# Nanobody variants against a DUF2624 domain-containing protein

The target was a DUF2624 domain-containing protein from Bacillaceae.

Target sequence: MKIFENIINHKINNITSTELLKYSKQFKIKITNEEAVKLANHLNGRKVNIFKPNERAQLIREVAKLTSPATAKELNDLFNLFAEQ

Starting nanobody, numbered sequentially: QVQLQESGGGLVQPGGSLRLSCAASGFTFVMYVMSWVRQAPGEGREWVSYILPRGTTTYYADSVKGRFTIARDNVKNTLYLLMDSLKSDDTAVYYCAREASIAIGGRSLSGFGVWGQGTQVTVSS

Here is the predicted structure of the unmutated complex.
């Protein structure tokens, strides 16, 4: 069912920097306060579907530029977990 | 306030079945790997099973594989453990746990940041 995907995509596309920092601690993704602000602003108003491989890969490349390759890898592992791959 | 509340435990004869439930509230349930962990009297905690956020990928300890089934309802925010072919070795308090780190998975007890109060399962003739 797509209800799970809609919930996850909605959260990602509407996430605040405060939520990003909270979830980063919970999921052990290393991100600074400055990086969280940049990433939240980048995602705001976007309609990324992380369950589409091409859209996910593009977002991860953008995350690597906004933060670091290491942070992008950690986030990609989390997205793969949601996609169960 | 984050809460996990287990239920469905009880006394059952060997070969019997039980269904455990865990009601989750106060957090976005669908984002987390969820786990069952058990503790027999006088022993350490033993990982039993975990289930990925979507609910289609599951993992089991060898001691319960083929007999136990983990499931989740992401609409009702509820985790389940269906236990069949119960044995005396399954006697324990069963805990629902929220995974705190995906890198650790459900196989490491150090990864659980939120636990329920537990429900007692007793298998006795």
């Amino acid at each position: 069912m797509k209800i799970f995907e809609n919930i996850i995509n909605h959260k990602i596309n509407n996430i605040t920097s405060t939520e990003l920092l909270k979830y980063s601690k919970q999921f052990k993704i290393k991100i600074t306060n400055e990086e969280a602000v940049k990433l939240a602003n980048h995602l705001n108003g976007r309609k990324v579907n992380i369950f589409k491989p091409n859209e996910r890969a593009q977002l991860i490349r953008e995350v690597a530029k906004l933060t670091s390759p290491a942070t992008a890898k950690e986030l990609n592992d989390l997205f793969n977990l949601f996609a169960e791959q | 306030q984050v809460q996990l509340q287990e239920s469905g435990g009880g006394l059952v004869q060997p070969g019997g079945s039980l269904r455990l439930s865990c009601a989750a509230s106060g957090f976005t349930f669908v984002m987390y790997v969820m786990s069952w962990v058990r503790q027999a009297p006088g022993e350490g905690r033993e990982w039993v099973s975990y289930i990925l956020p979507r609910g289609t990928t599951t993992y089991y300890a060898d001691s319960v594989k083929g007999r136990f089934t983990i499931a989740r309802d992401n609409v009702k925010n509820t985790l389940y453990l269906l236990m069949d072919s119960l044995k005396s070795d399954d006697t324990a308090v069963y805990y629902c746990a929220r995974e705190a780190s995906i890198a650790i998975g459900g196989r490491s007890l150090s990864g659980f940041g939120v636990w329920g109060q537990g429900t007692q399962v007793t298998v006795s003739s």

All structures and binding outcomes described here were computed predictions, and none came from an assay.

## The CDR1 and CDR2 contacts

When Y32K + L52Y was applied to the binder in design 1, predicted binding fell sharply. Binder Tyr32 had hydrogen-bonded to target Gln26 and rested against target Phe27, while binder Leu52 lay against target Leu81. The variant could not be placed reliably, so its contacts were unknown. The starting nanobody remained the reference, the best design so far and the basis for the next.

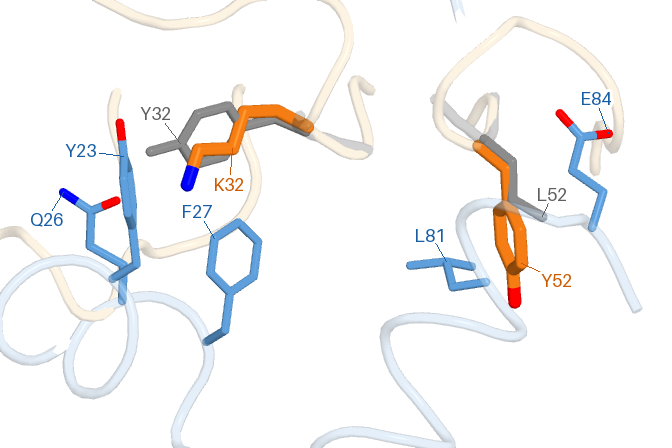
L52Y and Y32K overlaid on the reference pose near target Tyr23, Gln26, Phe27 and Leu81, with old side chains gray, new ones orange and target residues blue. In every panel, a dashed line is a polar contact in that particular model; the description keeps to bonds found in a majority of the models.

In design 2, M31F + P53H + T56S + F112Y was a large predicted gain for binding. Binder Phe31 kept methionine's contacts with target Tyr23 and Phe27 and added Ile8, Lys11 and Phe82, suggesting that the ring filled this largely nonpolar surface better. Binder His53 kept proline's packing against target Phe4, Leu81 and Phe82 and added packing and hydrogen bonds to Gln85. Binder Ser56 only grazed that glutamine, and Tyr112 made no lasting contact. No single change could be credited, and all four entered the new reference.

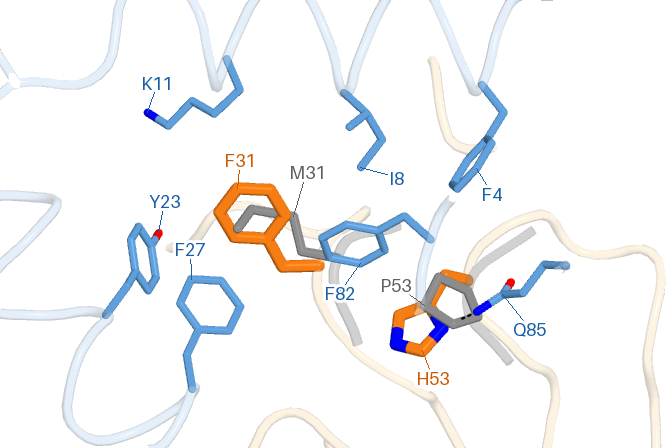
M31F and P53H among target Phe4, Ile8, Lys11, Tyr23, Phe27, Phe82 and Gln85.

Taken as a pair, T28I + S56T in design 3 appeared to favor modelled binding, and both were carried forward. Like threonine, binder Ile28 packed against target Lys11 and Tyr23 and hydrogen-bonded to Tyr23 through its backbone. It gave up a side-chain hydrogen bond, which its larger nonpolar surface may have outweighed. The restored binder Thr56 still only brushed target Gln85.

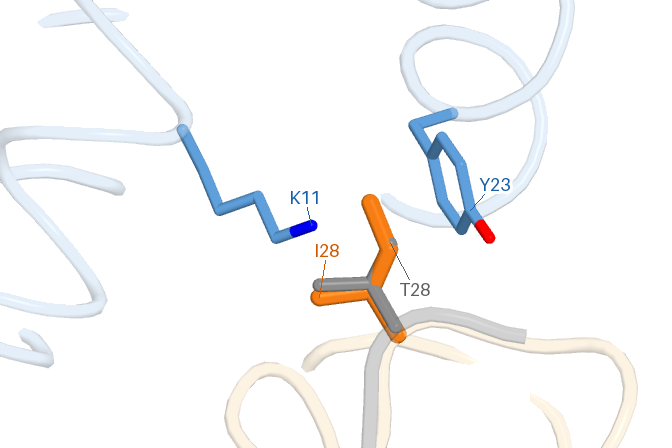
T28I beside target Lys11 and Tyr23.

With I28T + E99A in place, design 4 was predicted to underperform the reference. Binder Thr28 hydrogen-bonded to target Tyr23 through its side chain but lost the packing and backbone bond there. Binder position 99 had no stable contact in either form, so the result again suggested a preference for isoleucine at 28.

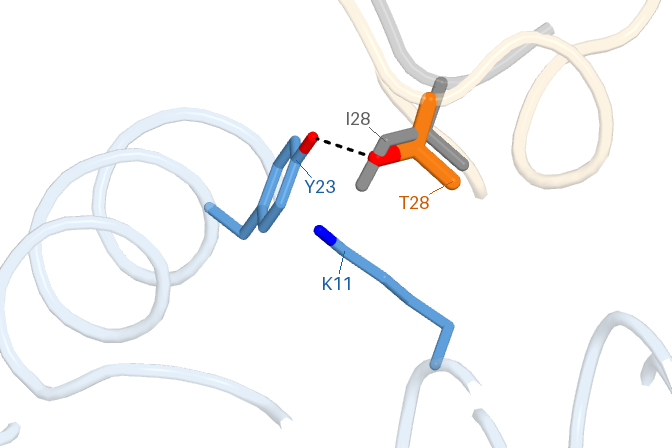
I28T beside target Lys11 and Tyr23.

## Binder positions 31 and 54 and the surrounding loops

For design 5, F31L + A103L, computed affinity declined steeply relative to the reference. Binder Phe31 had lain among target Ile8, Lys11, Tyr23 and Phe82, while binder Ala103 just reached target Leu81. No dependable pose emerged. Leucine may have covered too little surface at 31 or taken too much room at 103.

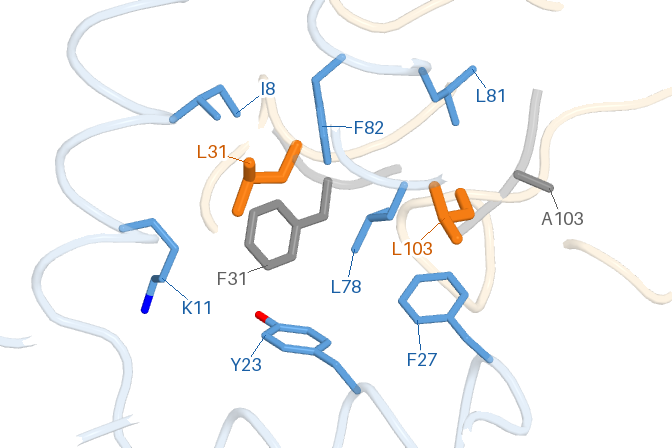
F31L and A103L with target Ile8, Lys11, Tyr23, Leu81 and Phe82.

The predicted binding verdict on design 6, F27M + T56Q, was much worse. Both before and after, binder position 27 only skimmed target Tyr23, as position 56 did target Gln85. These contacts did not explain the loss.

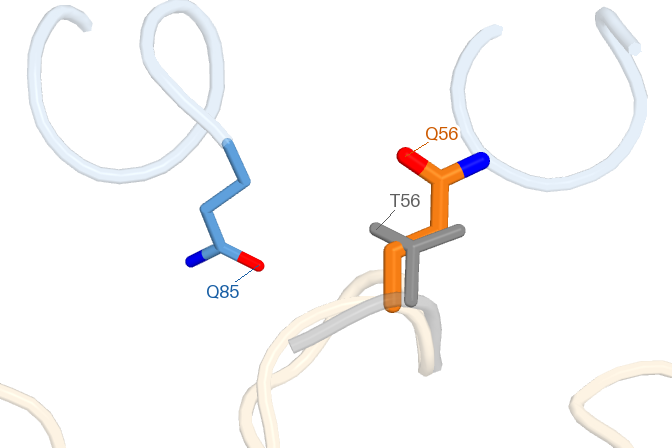
T56Q beside target Gln85.

When F31Y + R54L was applied in design 7, predicted binding dropped greatly. Binder Arg54 had formed a salt bridge with target Glu5, packed against Phe4 and Gln85, and hydrogen-bonded with Gln85. The variant's placement was uncertain, but leucine could supply no charge, and the hydroxyl of binder Tyr31 may have suited its nonpolar surroundings poorly.

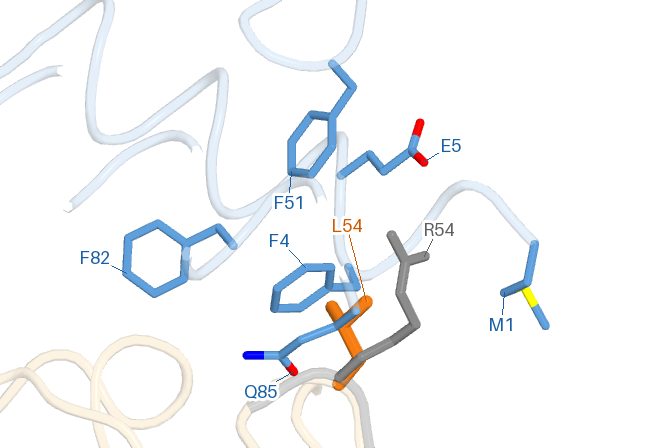
R54L overlaid on the reference pose near target Phe4, Glu5 and Gln85.

In design 8, F27M + R54T was a large predicted loss for binding, with no trustworthy pose. Threonine was too short and lacked the charge to replace arginine opposite target Glu5. However, replacing binder Phe27 had also accompanied the loss in design 6, so either change could have been responsible.

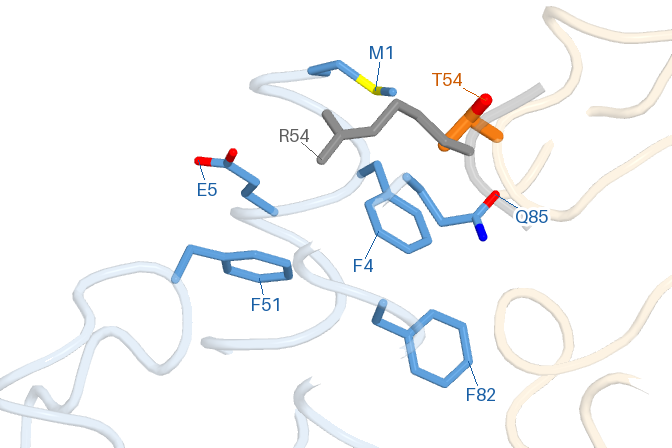
R54T near target Phe4, Glu5 and Gln85.

Taken together, I28L + F31Y + Y32F + S101T in design 9 appeared to disfavor modelled binding strongly. Binder Ile28, Phe31 and Tyr32 had all touched target Tyr23, while binder Ser101 grazed target Gln26. Y32F also removed the hydroxyl available for bonding to Gln26. Reshaping this cluster may have spoiled its fit, although the new contacts were unresolved.

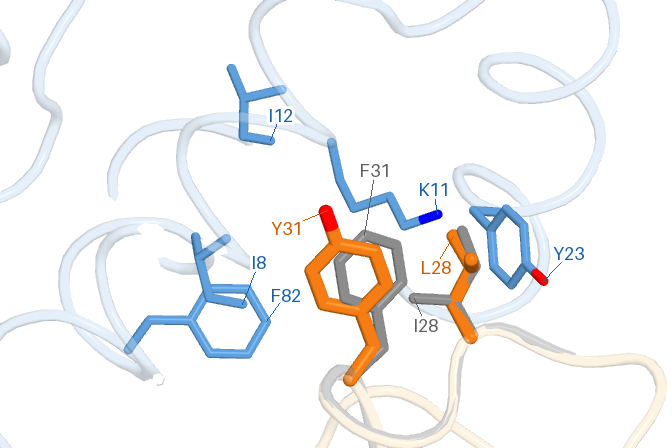
F31Y and I28L overlaid on the reference pose near target Ile8, Lys11, Tyr23 and Phe82.

## The CDR3 and CDR2 contacts

With A100V + S101T in place, design 10 was predicted to bind far more weakly than the reference. Binder Ala100 and Ser101 had made only glancing contact with target Gln26, and the variant had no reliable pose. Such slight contacts explained little, though adjacent branched side chains might have distorted CDR3.

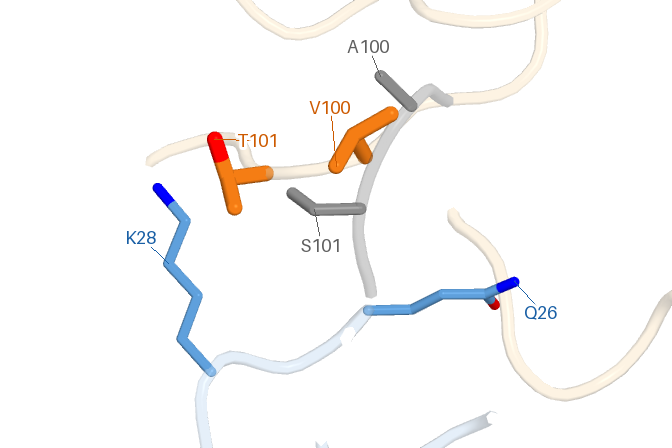
A100V and S101T near target Gln26 and Lys28.

In silico, the affinity of design 11, L52F + I104W, fell far below that of the reference. Binder Phe52 packed against target Gln85 as leucine had, but binder Trp104 lost isoleucine's contact with target Leu81 and found no stable substitute. The indole may have been too bulky, though a cost from Phe52 could not be excluded.

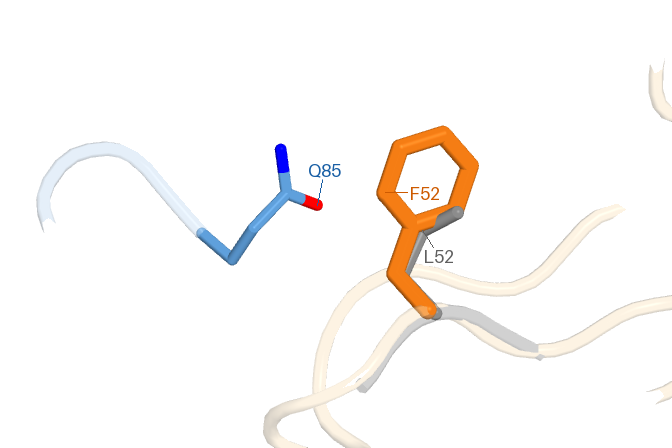
L52F beside target Gln85.

For design 12, I28L + R54G + T56A + I102A, the computed verdict was greatly worsened binding. Binder Ile102 had packed against target Gln26 and Phe27 and shared a backbone hydrogen bond with Gln26. Alanine offered less packing surface, and glycine at 54 could form no salt bridge. These were plausible causes, but the pose was uncertain and the changes at 28 and 56 could have contributed.

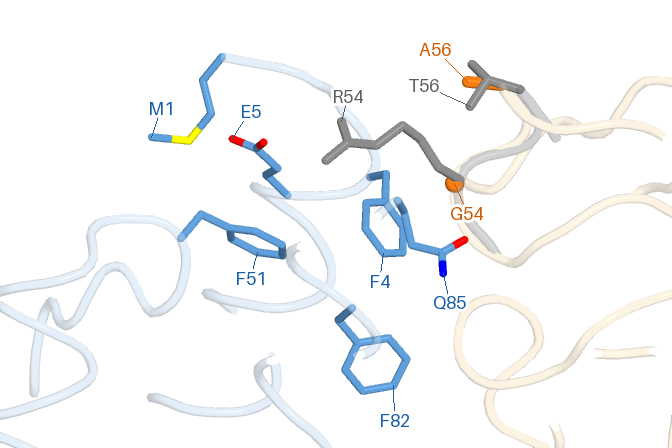
R54G and T56A near target Phe4, Glu5 and Gln85.

When R54Y + A103I was applied in design 13, predicted binding went down steeply, and no convincing pose remained. Tyrosine offered a ring for packing but no positive charge for target Glu5. Isoleucine, like leucine earlier, added bulk where binder Ala103 had lightly touched target Leu81. Either might have caused the decline.

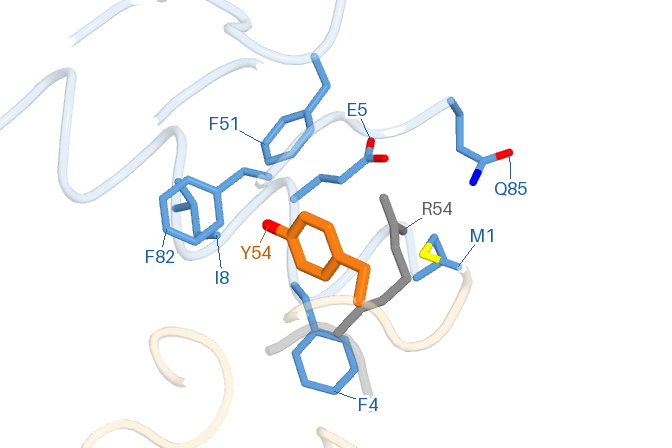
R54Y near target Phe4, Glu5, Ile8 and Gln85.

## The surface around target Phe4

In design 14, H53L + E99A was a predicted gain for binding and became the reference. Binder Leu53 kept histidine's packing against target Phe4, Phe82 and Gln85 and its backbone bond to Gln85, but lost the side-chain hydrogen bond and the Leu81 contact. Binder Ala99, like the glutamate, had no lasting target contact.

Elsewhere, binder Ile102 exchanged target Phe27 for Phe82, and binder Ala103 settled against target Leu81 and Phe82. Binder Leu52 lost its packing with target Gln85, and binder Arg54 lost its own backbone's bond to that residue. Better nonpolar packing around target Phe82 may have outweighed these losses, although neither change was tested alone.

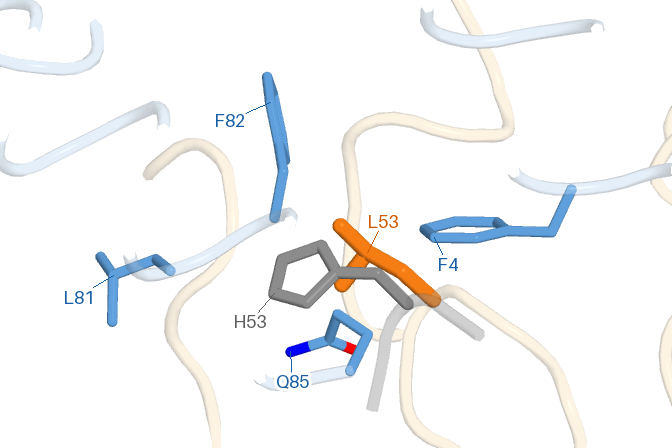
H53L among target Phe4, Leu81, Phe82 and Gln85.

Taken jointly, G26W + V30K in design 15 appeared to disfavor computed binding heavily. Binder Gly26 had hydrogen-bonded through its backbone to target Lys22, and binder Val30 had nestled against target Phe4, Ile7 and Ile8. The variant could not be positioned with confidence. Lysine may have forced a charge into that hydrophobic patch, or tryptophan may have strained the loop.

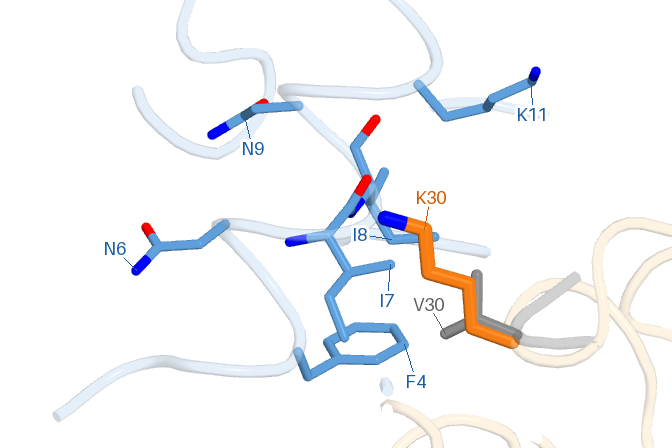
V30K overlaid on the reference pose near target Phe4, Ile7, Ile8 and Lys11.

With F31N + Y32T + R54G + S101Y in place, design 16 was predicted to fall far short of the reference. The changes removed the binder's rings at 31 and 32 beside target Tyr23, eliminated the charge facing target Glu5, and added bulk near target Gln26. Lost packing and charge pairing were likely causes, but no reliable pose was available to check this.

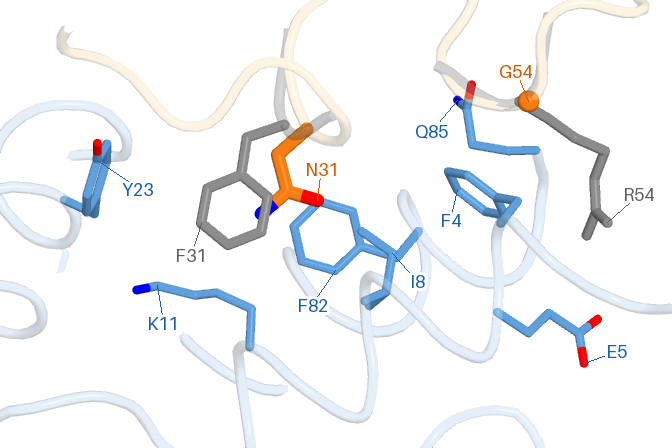
F31N and R54G overlaid on the reference pose near target Phe4, Glu5, Ile8, Tyr23 and Phe82.

## The interface as a whole

Design 14 ranked best overall, with predicted binding far better than that of the start. It carried T28I + M31F + P53L + E99A + F112Y, and its interface was modelled with confidence.

Final sequence: QVQLQESGGGLVQPGGSLRLSCAASGFIFVFYVMSWVRQAPGEGREWVSYILLRGTTTYYADSVKGRFTIARDNVKNTLYLLMDSLKSDDTAVYYCARAASIAIGGRSLSGYGVWGQGTQVTVSS

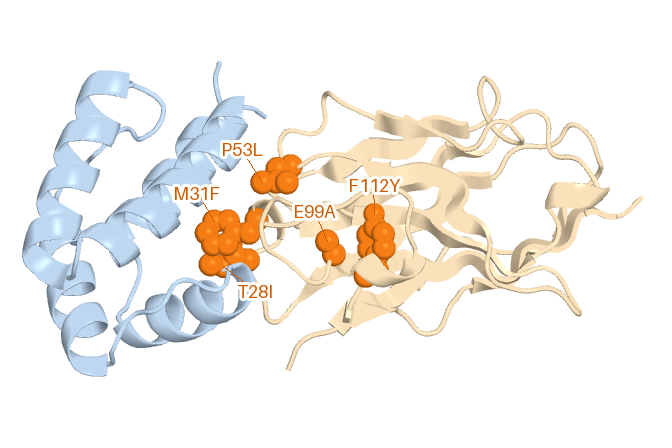
The final complex, with the target pale blue, the binder pale orange and side chains differing from the start shown as orange spheres.

The predictions favored a mostly hydrophobic binding face supported by a few polar contacts, although the grouped changes left each positional preference an inference. In CDR1, they favored branched Ile28 against target Lys11 and Tyr23, nonpolar Val30 against target Phe4, Ile7 and Ile8, and aromatic Phe31 among target Ile8, Lys11, Tyr23 and Phe82. Binder Gly26 and Tyr32 supplied hydrogen bonds to target Lys22 and Gln26, respectively.

In CDR2, they favored nonpolar Leu53 against target Phe4 and Phe82, and positively charged Arg54 opposite target Glu5. In CDR3, aliphatic Ile102, Ala103 and Ile104 covered target Tyr23, Phe27, Leu78, Leu81 and Phe82. On the binder, the predictions argued against replacing Phe27, Phe31, Tyr32 or Arg54, placing a charge at 30, shortening Ile102, or adding bulk at 26, 52, 100, 101, 103 or 104.